# Side-chain mutations in a minibinder against an Enterococcus HTH cro/C1-type domain-containing protein

Target sequence: MLVINLNRLKAERIANDMSEADLAEKLGISASIIYKYENGSRRISVDTFCKIADVLGFDESNINIFFTTKRD

Starting binder, 93 residues: SPEEEEEKEEEKIEKMMRFFFRVLLKIVETVNRELPNFSDEQKEKVQDTIGDKAQELISAYYAANEEPDVDKLEEEIDELIDREVKKAKAENQ

Helix 1 of the binder lies across a largely nonpolar target surface formed by Leu2, Val46, Phe49, Cys50, Ala53, Ile63 and Phe67, with the polar Glu60 and Asn64 alongside. Helix 2 meets the target's N-terminus and its Arg43, Ser45 and Val46. All structures and changes in binding come from computation, not measurement.

Each candidate carries one binder mutation and is compared with the incumbent, the best design so far, from which it is made.

## Arg18→His

Binder Arg18, in helix 1, rests against target Glu60. Histidine here is predicted to hurt binding. His18 hydrogen-bonds to the Glu60 backbone and also touches target Ser61 and Asn64, but these additions may not repay the loss of a full positive charge beside an acidic residue.

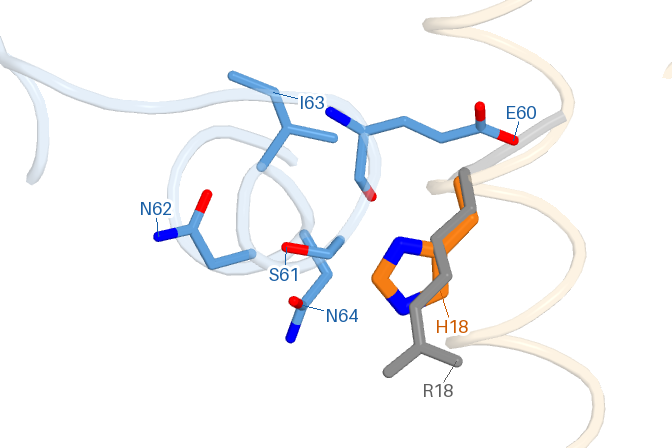
Arg18→His beside target Glu60, Ser61 and Asn64, with the old side chain in gray, the new one in orange and target residues in blue. Throughout, dashed lines are the polar contacts of just the one model drawn; some don't hold up in repeat predictions, and the text doesn't count them.

## Glu14→His

Binder Glu14, a helical turn earlier, contacts target Asn64. The model suggests that histidine leaves affinity about where it was. His14 keeps the same contact, so the ring appears to offer no advantage, and the starting design remains the incumbent.

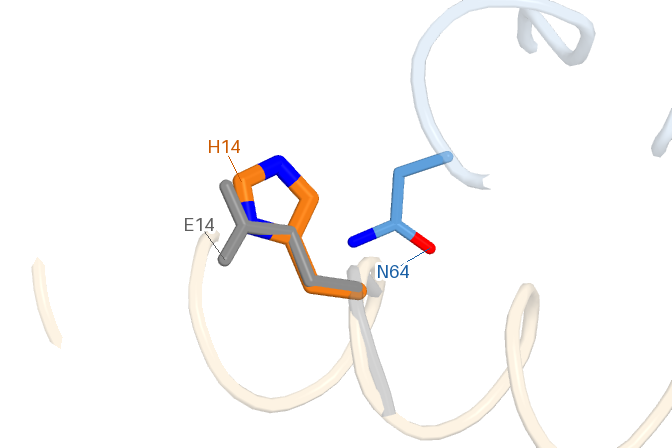
Glu14→His next to target Asn64.

## Met16→Ile

Binder Met16 lies against target Leu2. Isoleucine at this position gives a lower predicted affinity. Ile16 still reaches Leu2, but binder Gln55 in helix 2 no longer nestles against it. The stiffer, β-branched side chain may disturb how the two helices enclose that leucine.

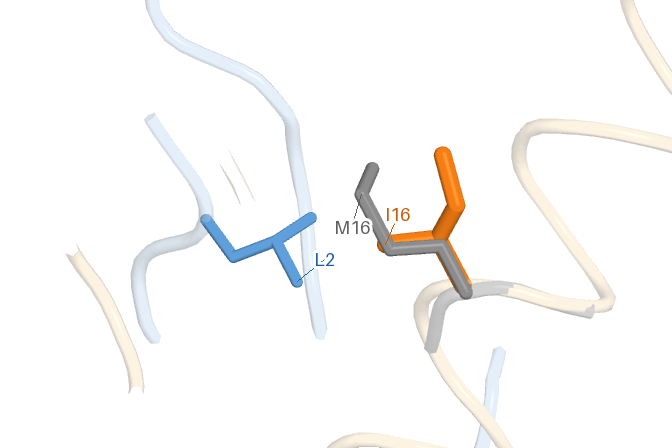
Met16→Ile next to target Leu2.

## Met17→Leu

Binder Met17 extends across target Leu2, Asn64, Phe67 and Thr68. Leucine is predicted to hurt binding severely. Leu17 loses Thr68, while binder Glu14 parts from target Asn64 and binder Phe21 from target Cys50. A shorter, branched side chain probably fits this space poorly and shifts the helix.

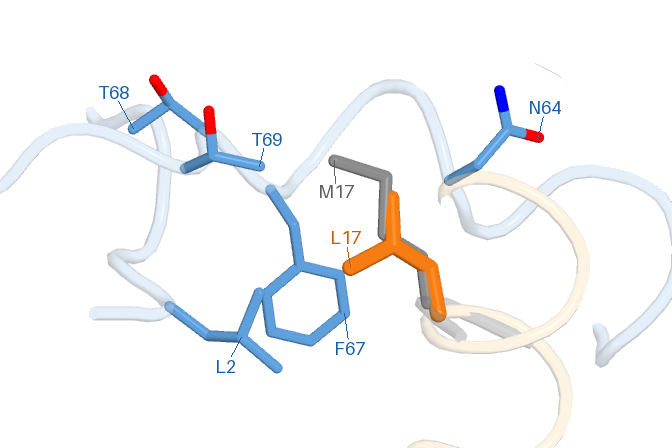
Met17→Leu among target Leu2, Asn64, Phe67, Thr68 and Thr69.

## Glu14→Thr

Binder Glu14, the neighbour of target Asn64, now becomes threonine. The model suggests that this raises affinity, and the candidate becomes the incumbent. Thr14 still touches Asn64, and hydrogen bonds appear from binder Arg18 and Ser59 to the target backbone at Ser61 and Leu2, respectively. Histidine also removes the negative charge but brings no gain, so threonine's compact shape may be what lets the binder settle.

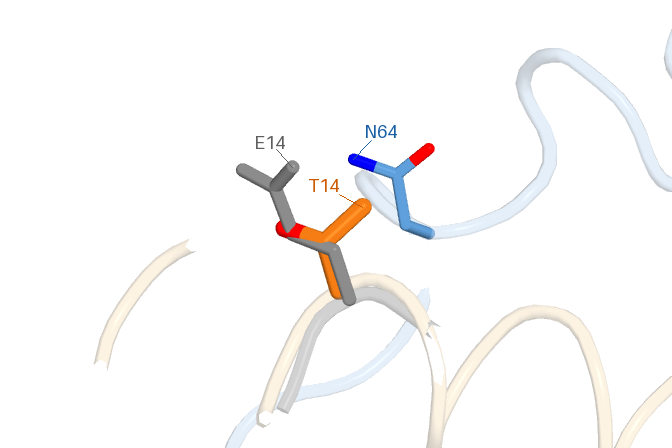
Glu14→Thr next to target Asn64.

## Arg22→Leu

Binder Arg22 forms a salt bridge with target Glu60. Introduced into the Thr14 incumbent, leucine compromises the computed affinity. Leu22 stays in contact with Glu60 but cannot pair with its charge, which is the likely cost.

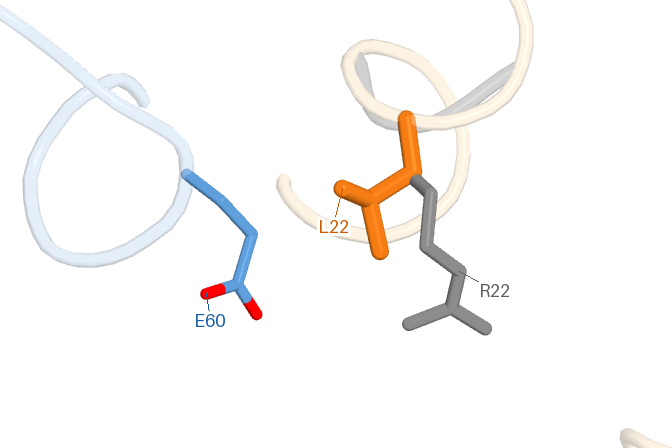
Arg22→Leu next to target Glu60.

## Phe21→Glu

Binder Phe21 sits among target Phe49, Cys50, Ala53, Asp59, Glu60 and Ile63. Glutamate is predicted to hurt binding greatly. The model finds no reliable placement for this candidate, plausibly because a carboxylate would lose its water in a nonpolar pocket with an acidic rim.

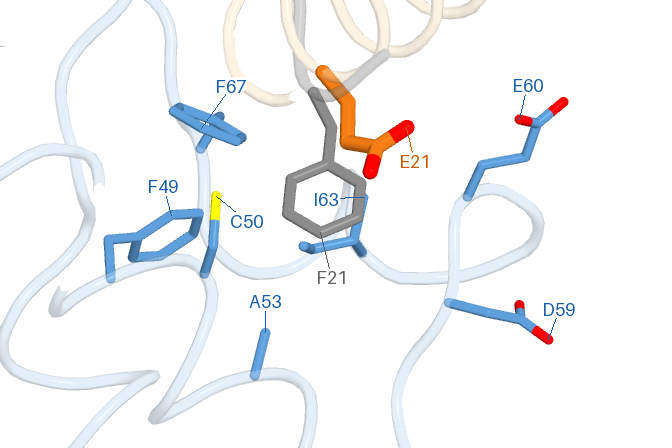
Phe21→Glu with target Phe49, Cys50, Ala53, Asp59, Glu60, Ile63 and Phe67.

## Met17→Lys

Lysine replaces binder Met17, which spans target Leu2, Asn64, Phe67 and Thr68. The model puts affinity higher than before, and Lys17 joins Thr14 in the incumbent. It gives up Thr68, retains the other contacts and hydrogen-bonds to the Phe67 backbone. Unlike leucine, lysine is long and unbranched, so it probably mimics methionine's fit while adding a donor at its tip.

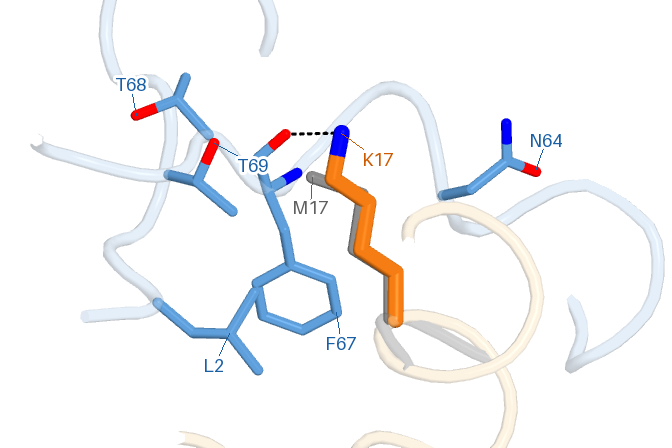
Met17→Lys among target Leu2, Asn64, Phe67, Thr68 and Thr69.

## Phe21→Arg

Binder Phe21, in the pocket edged by target Asp59 and Glu60, changes to arginine. The resulting predicted affinity is badly compromised, and no dependable bound structure emerges. Although its charge complements the rim, arginine seems ill suited to the nonpolar interior.

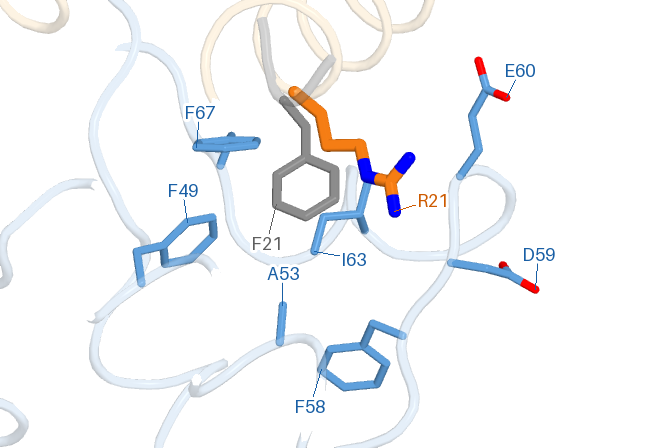
Phe21→Arg with target Phe49, Ala53, Phe58, Asp59, Glu60, Ile63 and Phe67.

## Phe21→Leu

Leucine takes the place of binder Phe21 against target Phe49, Ile63 and their neighbours. This is predicted to hurt binding sharply, and the binder's position is again uncertain. Hydrophobicity alone appears insufficient: a branched side chain may not fit where a flat ring does.

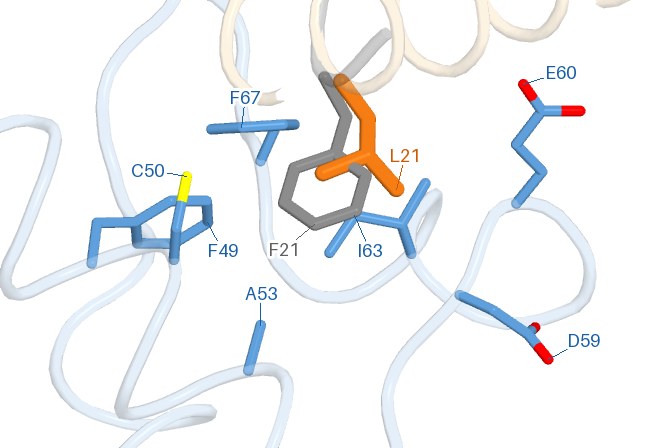
Phe21→Leu with target Phe49, Cys50, Ala53, Asp59, Glu60, Ile63 and Phe67.

## Ile13→Tyr

Binder Ile13 only grazes target Thr69. The model suggests that tyrosine leaves affinity essentially unchanged, so the incumbent stands. Tyr13 finds no lasting partner on the target, although binder Arg18 gains a hydrogen bond to target Asn64. Position 13 is probably too peripheral to contribute much.

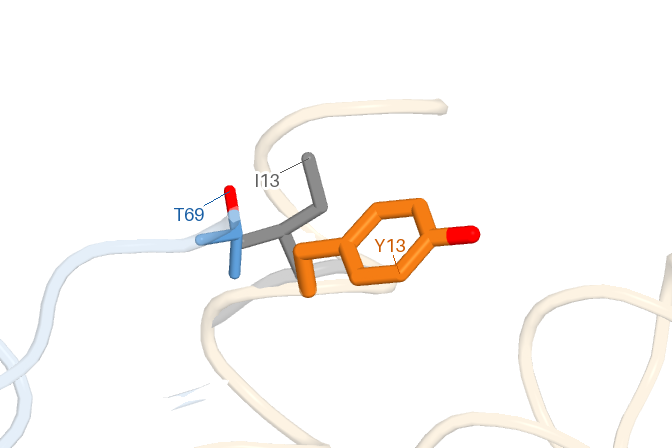
Ile13→Tyr near target Thr69.

## Phe20→Asp

Binder Phe20 covers target Leu2 and Phe67. Aspartate here gives a far lower predicted affinity, and the complex cannot be modelled with confidence. A short, charged side chain presumably makes a poor cover for this hydrophobic patch.

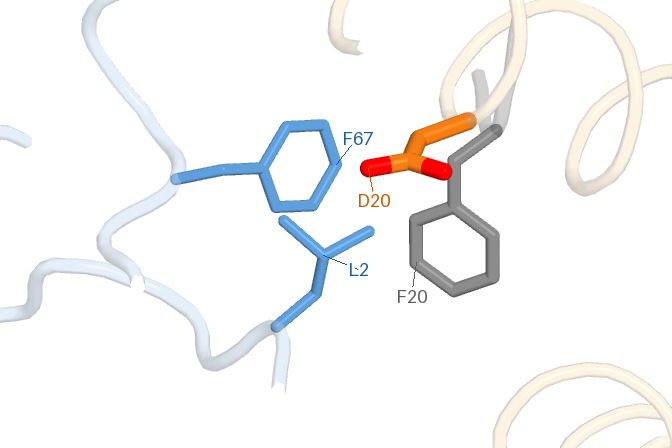
Phe20→Asp, laid onto the earlier design's pose, beside target Leu2 and Phe67.

## Phe20→Tyr

Tyrosine adds a hydroxyl to the ring of binder Phe20, which faces target Leu2 and Phe67. The mutation is predicted to help binding and is carried forward with Thr14 and Lys17. Tyr20 touches the same residues, so the aromatic fit appears preserved, but the contacts do not explain the gain.

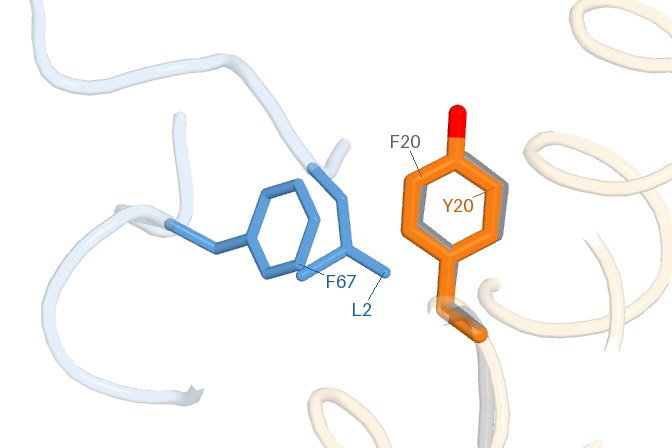
Phe20→Tyr beside target Leu2 and Phe67.

## Tyr20→Leu

The incumbent's Tyr20, lying on target Leu2 and Phe67, becomes leucine. The model suggests that affinity falls. Leu20 reaches both residues, but a salt bridge that the incumbent makes between binder Asp48 and target Arg43 is lost. The smaller aliphatic side chain may support the interface less well than an aromatic ring.

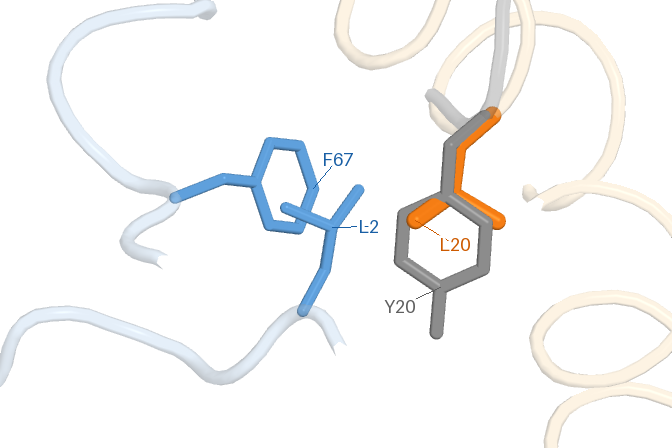
Tyr20→Leu beside target Leu2 and Phe67.

## Phe21→Gly

Glycine removes the side chain of binder Phe21 from the pocket around target Phe49 and Ile63. Predicted affinity is roughly conserved, and the incumbent keeps Phe21.

Gly21 only brushes target Ile63 and Phe67, and the surrounding contacts rearrange. Binder Lys17 trades target Leu2 for Thr68, binder Arg18 trades target Glu60 for Asn64, binder Leu24 gains target Phe67, and binder Thr14 leaves target Asn64. With no side chain to accommodate, the helix may resettle and compensate in a way that glutamate, arginine and leucine do not allow.

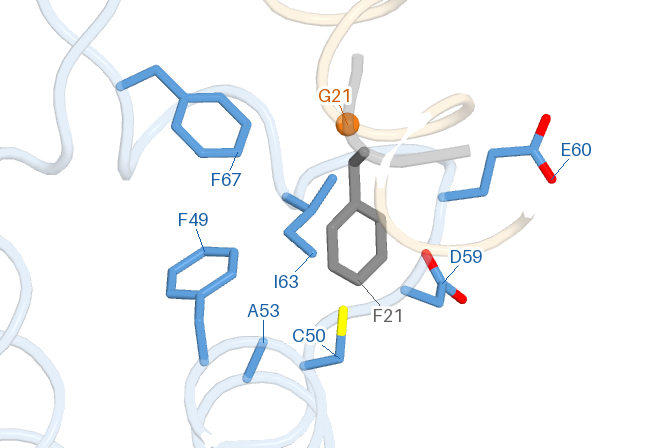
Phe21→Gly with target Phe49, Cys50, Ala53, Asp59, Glu60, Ile63 and Phe67.

## Glu44→Gln

Binder Glu44, in helix 2, touches target Ser45. Glutamine is predicted neither to help nor to hurt binding appreciably, and is not retained. Gln44 hydrogen-bonds to target Ser45 and Asp47, while binder Gln47 meets target Val46 and Asp47, bonding to the latter's backbone. These polar contacts may do little more than replace hydrogen bonds to water.

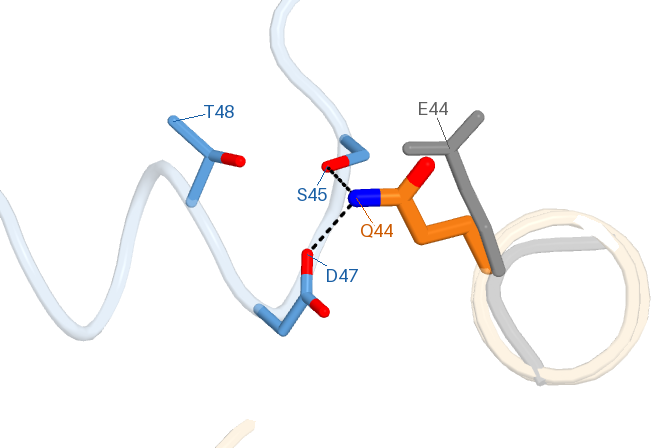
Glu44→Gln beside target Ser45, Asp47 and Thr48.

## The design with Glu14→Thr, Met17→Lys and Phe20→Tyr

The best design combines these three helix 1 mutations and has a confidently modelled interface. Its predicted binding is far better than that of the starting design.

Final sequence: SPEEEEEKEEEKITKMKRFYFRVLLKIVETVNRELPNFSDEQKEKVQDTIGDKAQELISAYYAANEEPDVDKLEEEIDELIDREVKKAKAENQ

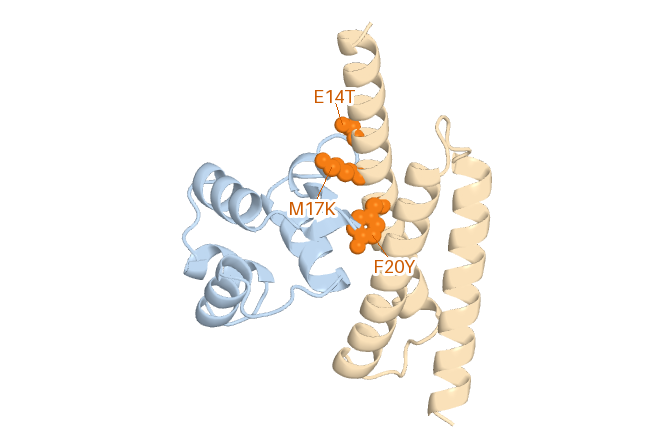
The final complex, with the target in pale blue, the binder in pale orange and binder Thr14, Lys17 and Tyr20 as orange spheres.

## What the target wants from a binder

The predictions favor a helix with a hydrophobic centre and polar flanks. Binder position 20 does best with an aromatic ring over target Leu2 and Phe67, tyrosine ahead of phenylalanine. At position 21, phenylalanine fills the pocket by target Phe49 and Ile63, although glycine is tolerated with rearranged contacts. Binder Leu24, Leu25 and Val28 extend this face over target Val46, Phe49 and Cys50, but are untested.

Around that centre, the predictions favor long, unbranched side chains at binder positions 16 and 17, with Lys17 reaching the target backbone. They also favor a compact threonine at 14, and arginines at 18 and 22 near target Glu60. In helix 2, binder Asp48 and Asp52 pair with target Arg43, and binder Gln55 bonds to the backbone of target Leu2; these positions are also untested.

The changes to avoid, on these predictions, are aspartate or leucine at 20, charged residues or leucine at 21, branching at 16 or 17, and loss of either arginine. Extra contacts alone, as with His18 or Gln44, do not ensure better predicted binding.